Client: How does a helical binder grip a surface where greasy side chains lie among polar groups and exposed backbone? My target is the BYS1 domain protein of Ophiocordyceps australis, and my starting design is a 64-residue minibinder.

Target: MVLFSLGLVVTAAAATAAHGTSVDKSNNKGFGYAQVVNECDFQLTVYSVGQFQRGPFYVETGSTWAEQMWRDPVAGGIAIKVLPKNNESDALGGAHTVFAYNANQPEGNLNYDLTNVFKPDVFAGHAMEMRAGPGCPVVYWPEGHATQSAGRACQGGVTSNLTLTICKDFD

Starting binder: MSTEELLKKIKEEAERLKKENKPAAFKAVFLGYLEQIYKKNPYGLSEEEEKLEEEILKIIEEFK

Predicted starting complex, target first:
């Protein structure tokens, strides 16, 4: 991570984003965090993609990656790429899960979605749950892939966390 | 995989995402593909890579 622009670093970029950092003045004060919780027994690789792709971030078993939600002025929303360790995560055309959000202003509405891009489904056989704030719709994939469209919206949802849990309920 | 095969995969996924009316940041997925191309080719693109770039840029322009 030699240069930095946004999001230095950090972290789990979350720690940096939690400060409402210097390079992004998207007016996201008070926004919740997008989180990836790893309940698998293997490492995850995470990228946060807007105009630029940030990462890789490595998420160990039992750990959480997070970033304060924000609005990229070029992309509009953010696509978080999630892969199990040992995939060719940087290969163009490589399979991955996308956990995406659009944190809208000034209304504070949150749009969020989950999809697998390219085959094979990288978390096939592993339950996944995407959950926003209280009262917001929940998406649950017991086998790691959609059976119906996963796009959801929640009025006022930007002030609560948006959480993707991989290997949900698997001890 | 050939550049032609890769472009076919990317276009098919773009069509699926558009057909499913995905409300979140799927433009960012394709912006990320551009960055992967530039990262692999910091000193310039081949003719085939320029075609790939051009087609991904068209896809990006179709998202709002």
């Amino acid at each position: 991570m030699v240069l930095f622009s946004l999001g230095l670093v950090v972290t789990a970029a979350a720690a940096t984003a939690a400060h409402g950092t210097s390079v992004d003045k998207s007016n996201n004060k008070g926004f919740g965090y997008a989180q990836v919780v790893n309940e698998c027994d293997f490492q995850l690789t995470v990228y946060s993609v807007g105009q630029f792709q940030r990462g890789p971030f490595y998420v160990e078993t039992g750990s959480t990656w997070a970033e304060q939600m924000w609005r990229d002025p070029v992309a509009g929303g953010i696509a978080i790429k999630v892969l199990p360790k040992n995939n060719e995560s940087d290969a163009l055309g490589g399979a991955h899960t996308v956990f995406a959000y659009n944190a809208n202003q000034p209304e504070g509405n949150l749009n969020y979605d989950l999809t697998n891009v390219f085959k094979p489904d990288v978390f096939a056989g592993h339950a996944m749950e995407m959950r926003a704030g209280p009262g917001c719709p929940v998406v649950y994939w017991p086998e790691g892939h959609a059976t119906q469209s996963a796009g959801r919206a929640c009025q006022g949802g930007v002030t609560s966390n948006l959480t993707l849990t991989i290997c949900k309920d698997f001890d | 995989m050939s550049t032609e095969e890769l472009l076919k995969k990317i276009k098919e996924e773009a069509e699926r995402l558009k057909k499913e009316n995905k409300p979140a940041a799927f433009k960012a997925v394709f912006l990320g593909y551009l960055e992967q191309i530039y990262k692999k080719n910091p000193y310039g693109l081949s003719e085939e890579e320029e075609k790939l770039e051009e087609e991904i840029l068209k896809i990006i322009e179709e998202f709002k």

Consultant: It has to cover nonpolar patches without stranding polar groups. Here the target's strands present V98, A100 and D113, while its loops contribute F52, L92 and F118. The structures and binding effects I describe are all computed, with no measurements behind them. Each trial is compared with the reference, the best design so far.

Client: Does F26→V, in binder helix 2, reduce affinity?

Consultant: No, predicted affinity seems steady, so the reference stays. The phenylalanine covers target V98, A100, D113 and T115, whereas valine makes no lasting contact. The binder shifts and its A25 reaches target V98, which may compensate for the missing ring.

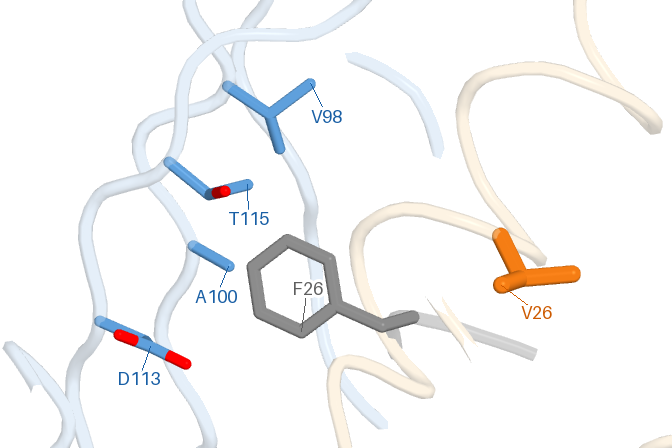
F26→V near target V98, A100, D113 and T115, with the old side chain gray, the new one orange and the target's residues blue. In every panel, a dashed line is a polar contact in that particular model; a bond that most other predictions lack is treated as absent in the text.

Client: Would P23→E with Q36→G, both in helix 2, change binding?

Consultant: No, it is predicted to be essentially the same, and neither is kept. Binder P23 only grazes target D113, and Q36 hydrogen-bonds to the backbone of target D90. Neither replacement holds a contact, but the binder settles differently and its K27 bonds to the backbone of target A75, perhaps offsetting the loss.

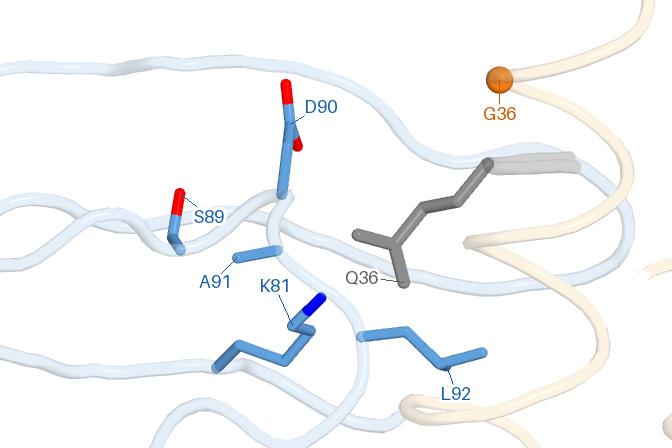
Q36→G near target K81, D90, A91 and L92.

Client: Evaluate F26→M together with Y33→F in helix 2.

Consultant: Predicted affinity increases, and this becomes the reference. Methionine only brushes target V98, A100 and T115. Binder F33 keeps the tyrosine's contacts with target L92 and F118 but loses H96. Shedding a hydroxyl may suit those greasy neighbours, though the contacts show no obvious gain and neither replacement can be credited alone.

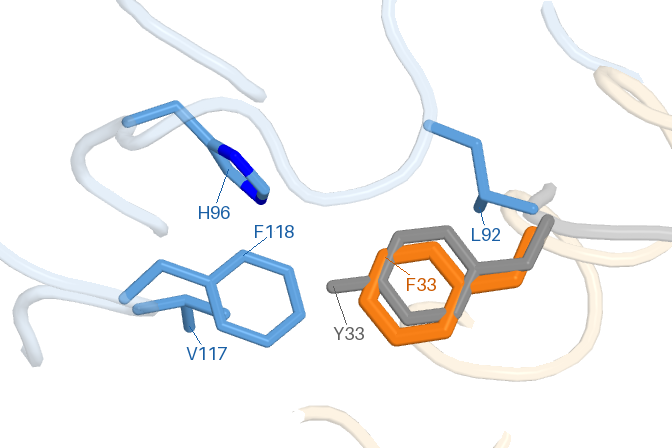
Y33→F near target L92, H96, V117 and F118.

Client: Assume L6→Q, K9→E and E13→D in helix 1, plus A25→L in helix 2. Is binding predicted to drop?

Consultant: Yes, sharply, and the variant is discarded. No reliable bound arrangement emerges. In the reference, the helix 1 residues engage target L92, G93, V117 and F118, while binder A25 nestles against target G77, I78 and A100. Leucine may crowd that spot, or the helix 1 changes may loosen the grip on the loops.

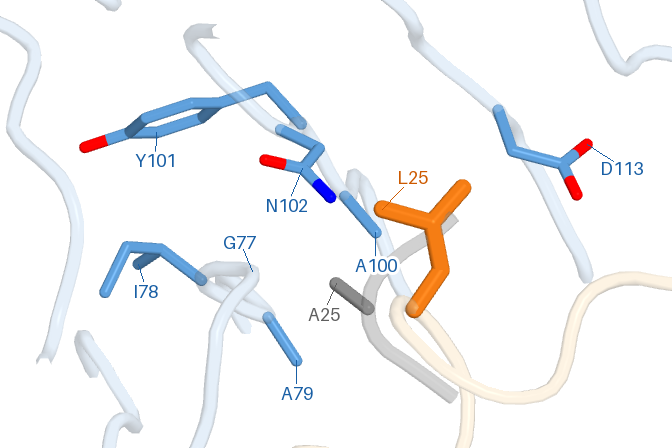
A25→L near target G77, I78, A79 and A100.

Client: Are R16→F in helix 1 and L31→I in helix 2 tolerated?

Consultant: No, much predicted affinity is lost, so the reference stands. Binder R16 hydrogen-bonds to target T115 and the N116 backbone, which a phenyl ring cannot do. Isoleucine trades the leucine's contact with target A75 for V49 and Q51. The lost bonds are a plausible cause, but are not isolated.

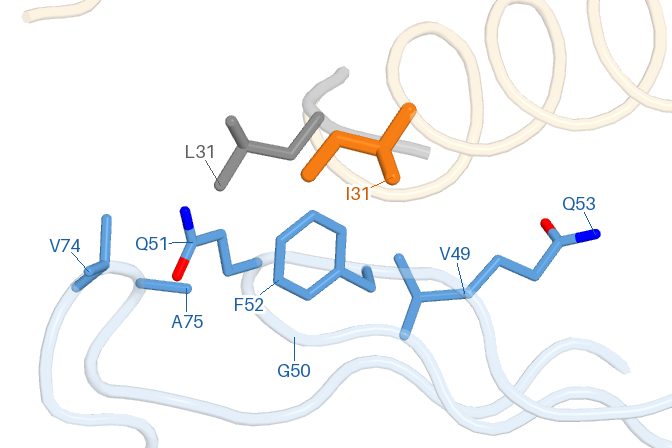
L31→I near target V49, Q51, V74 and A75.

Client: Does K9→I in helix 1, with A28→Q, Q36→N and K39→R in helix 2, reduce affinity?

Consultant: Yes, predicted affinity falls steeply, and none is kept. Isoleucine still touches target F118 but lacks the lysine's bond to the G93 backbone. Binder Q28 presses on target V49 and G50, where alanine fits lightly, and N36 loses the glutamine's contact with target L92. Position 39 has no stable contact either way. Binder K27 and L31 also leave target A75, possibly displaced by the bulkier residue 28.

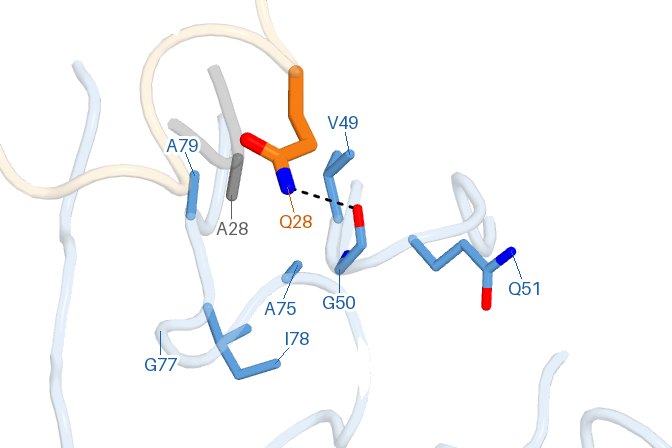
A28→Q near target V49, G50, A75 and G77.

Client: Would K9→V with Q36→F change binding?

Consultant: Yes, it is predicted to be far weaker, so both are dropped. Valine likewise keeps target F118 and forfeits the G93 bond. The new ring meets target A91 rather than L92, and the binder moves, breaking its R16 bond to target T115. This suggests that added grease is a poor exchange for well-placed polar groups.

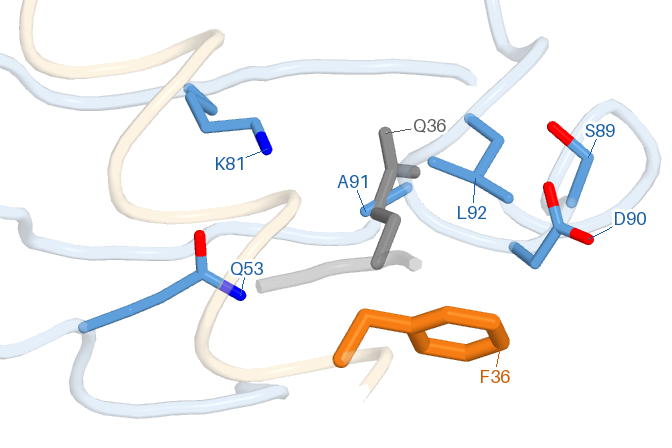
Q36→F near target Q53, K81, A91 and L92.

Client: Evaluate E13→M, A25→F and A28→D, along with K22→W in the loop between helices 1 and 2.

Consultant: Predicted affinity decreases greatly, and the reference stays. The variant finds no dependable placement. Binder E13 normally lies against target V117 and F118, and K22 forms a salt bridge with target D113 that tryptophan cannot. Both alanines face the target around G77 and I78, where a large ring or a buried charge probably fits badly.

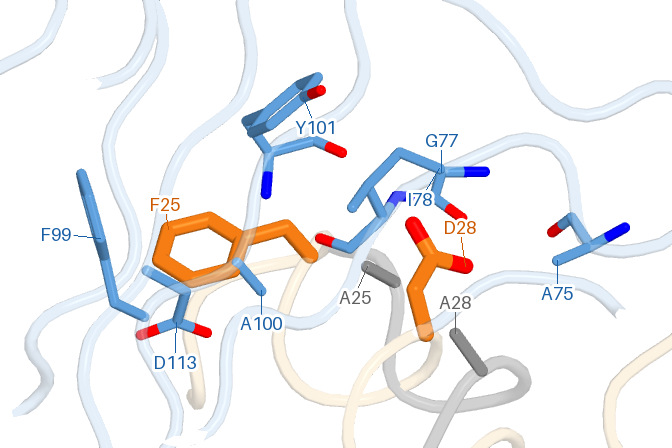
A25→F and A28→D near target G77, I78 and A100, with the variant laid onto the reference's pose.

Client: Assume L6→R, A24→I and E35→K, plus L52→E in helix 3. Is binding predicted to drop?

Consultant: Yes, plainly, so these are set aside. Binder L6 and, more faintly, L52 touch target L92, and their charged replacements do not. Binder K35 keeps target Q53 but loses F52. Isoleucine leaves the alanine's partner, target N111, for G77, I78, A79 and A100 as the binder shifts. Those new contacts apparently cannot repay the losses.

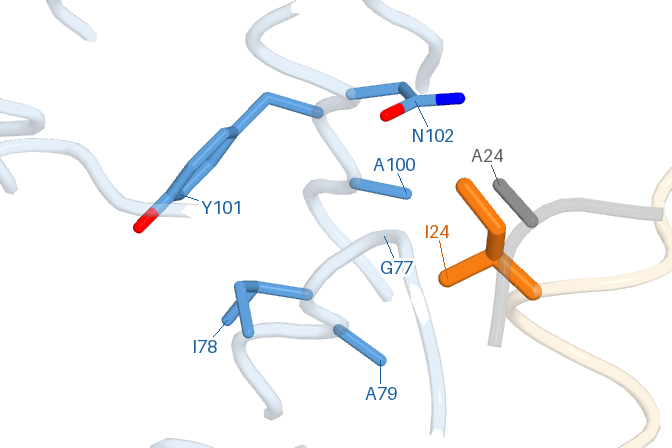
A24→I near target G77, I78, A79 and A100, with the old binder laid onto the new pose.

Client: Is E35→D, in helix 2, tolerated?

Consultant: Yes, predicted affinity even improves, making this the reference. Glutamate rests against target F52 and Q53. Aspartate keeps F52 and hydrogen-bonds to the Q53 backbone, while binder L31 gains target Q51 and V74. The charge is unchanged, so the side chain, shorter by one carbon, probably just fits this loop better.

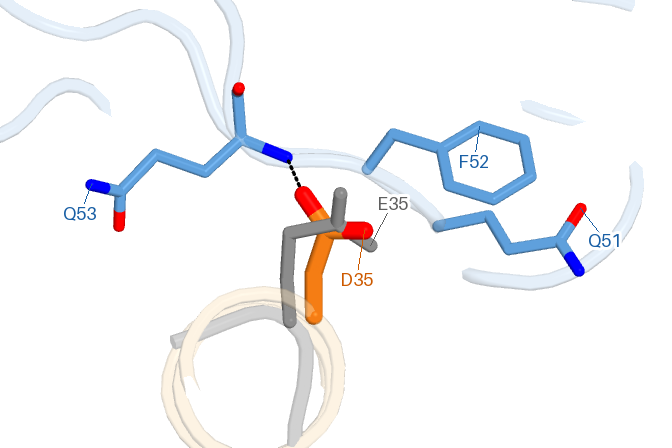
E35→D near target Q51, F52 and Q53.

Client: Does E20→Y, at the end of helix 1, with K27→E, A28→P and D35→E, reduce affinity?

Consultant: Yes, the predicted loss is large, and nothing carries forward. Tyrosine loses the glutamate's faint contacts with target T115 and S149. Binder E27 gives up the lysine's bond to the target V74 backbone and its contact with A75. Proline moves from target G50 to V49, I78 and A79. Restoring E35 undoes an earlier gain, so it probably shares the blame.

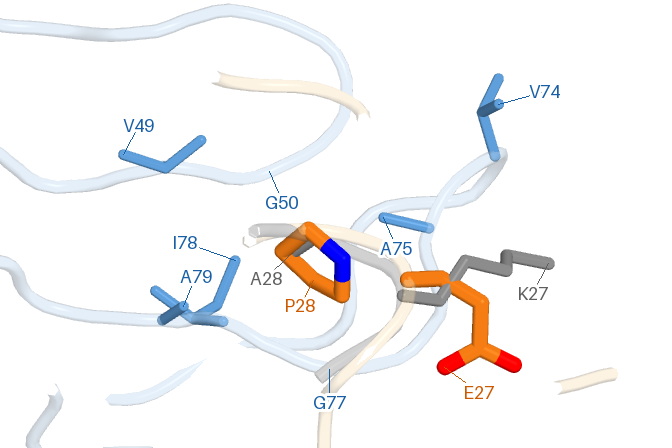
A28→P and K27→E near target V49, V74, A75 and A79.

Client: Would I10→F in helix 1 with G32→F in helix 2 change binding?

Consultant: Yes, much weaker binding is predicted, and the reference holds. Binder F10 touches target F118 more firmly than isoleucine does. Binder G32 sits close to target V49, G50 and Q53, and its replacement reaches Y47 and Q53. The binder shifts and its R16 loses target T115, as though a ring in glycine's place wedges it aside.

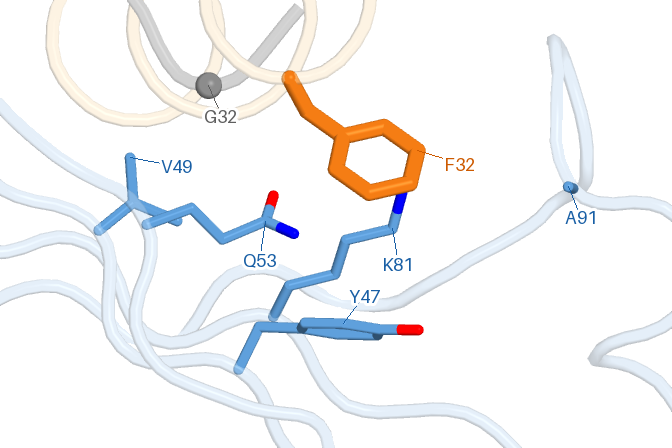
G32→F near target Y47, V49 and Q53.

Client: Evaluate K22→H, A24→T and A28→P, plus E62→D in helix 3.

Consultant: Predicted affinity increases, and all four enter the reference. Histidine swaps the salt bridge to target D113 for a hydrogen bond and adds contact with T115. Threonine lies against target A100, Y101 and N102, where alanine only skims N102. Proline leaves target G50 for G77, I78 and A79. Position 62 has no lasting contact before or after. Compact residues may fill this surface well, but the credit cannot be divided. Proline also appears in a losing combination, so its company evidently matters.

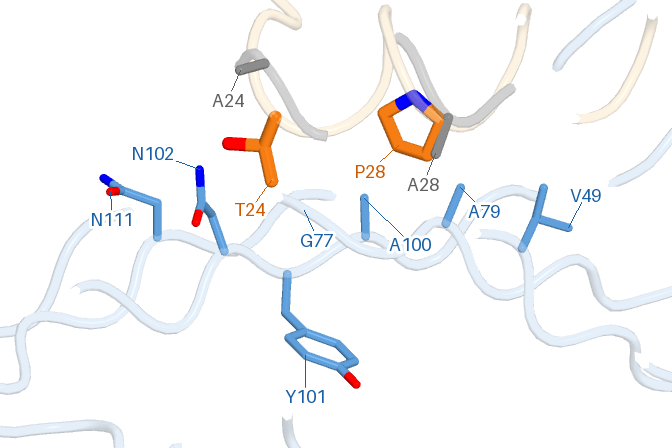
A28→P and A24→T near target G77, A79, A100, Y101 and N102.

Client: Assume F33→M. Is binding predicted to drop?

Consultant: No, it is predicted to stay level, and F33 remains. Both side chains touch target L92 and F118, suggesting that nonpolar bulk matters more here than an aromatic ring.

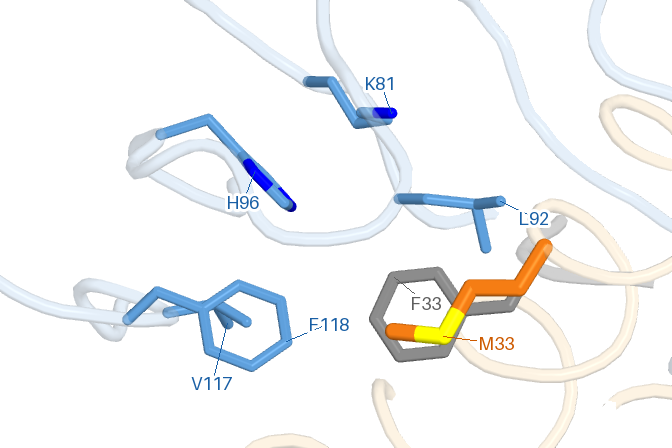
F33→M near target L92, H96 and F118.

Client: Is L31→Y tolerated?

Consultant: Yes, with predicted affinity unchanged, so leucine stays. Tyrosine covers the same target residues, Q51, V74 and A75, although binder K27 loses its bond to the V74 backbone. There seems to be room for a ring, but no net reward.

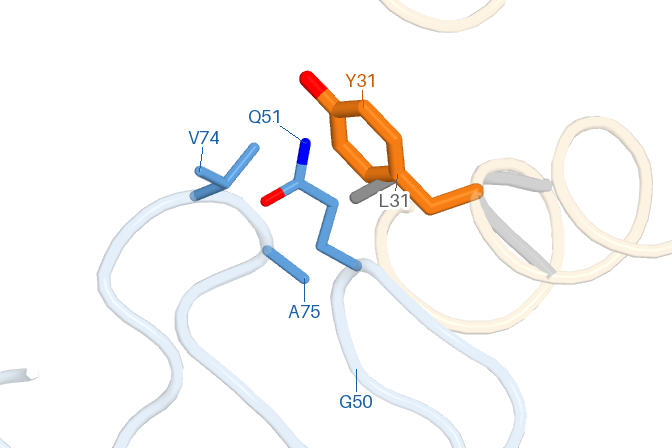
L31→Y near target Q51, V74 and A75.

Client: Does T24→N with K27→L, P28→I and I37→Y, all in helix 2, reduce affinity?

Consultant: Yes, predicted affinity drops heavily, and the variant is rejected. Asparagine retains only a faint touch on target N102, and leucine loses the lysine's hold on target V74 and A75. Binder I28 adds target V49 and G50 to proline's contacts, while Y37 keeps target L92. Binder L31 loses target Q51 and V74, so the extra bulk at 28 may disturb its neighbours.

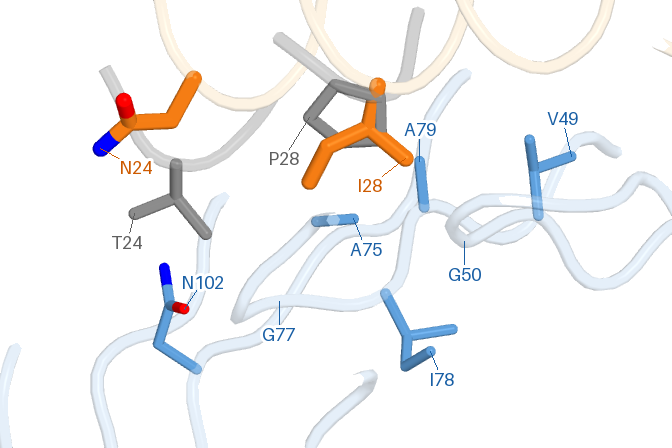
P28→I and T24→N near target V49, G50, A79 and N102.

Client: Which design comes out best, and what does this target want?

Consultant: The best carries K22→H, A24→T, F26→M, A28→P, Y33→F, E35→D and E62→D. It is predicted to bind far better than the start, with a confidently modelled interface.

Its sequence: MSTEELLKKIKEEAERLKKENHPTAMKPVFLGFLDQIYKKNPYGLSEEEEKLEEEILKIIEDFK

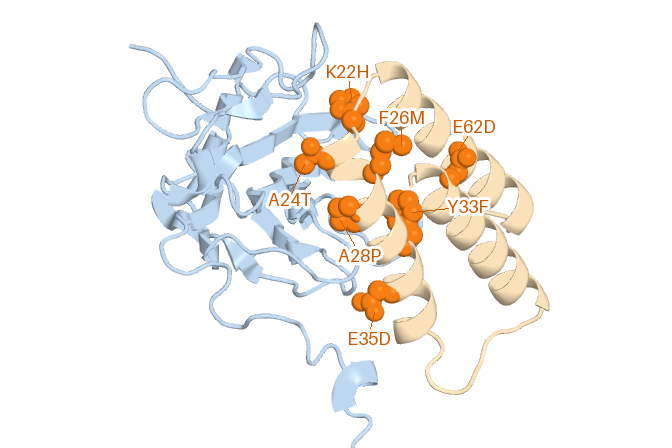
The whole final complex, with the target pale blue, the binder pale orange and the side chains that differ from the start as orange spheres.

Consultant: The predictions favor nonpolar side chains at binder positions 6, 33 and 37 around target L92, with 33 also covering F118. Phenylalanine or methionine serves at 33, and leucine or tyrosine at 31. They favor compact residues where helix 2 lies close to the target: threonine at 24, alanine at 25, proline or alanine at 28 and glycine at 32. Position 26 needs no large ring.

Around that core, they favor hydrogen bonds from binder K9 to target G93, R16 to T115 and N116, H22 to D113, K27 to V74 and D35 to Q53, mostly involving the target's backbone. They disfavor bulk at 25, 28 and 32, charged substitutes for the leucines near target L92, and greasy replacements for the polar anchors. Only the aspartate's benefit is isolated, so the other gains and these warnings are inferences from combined replacements.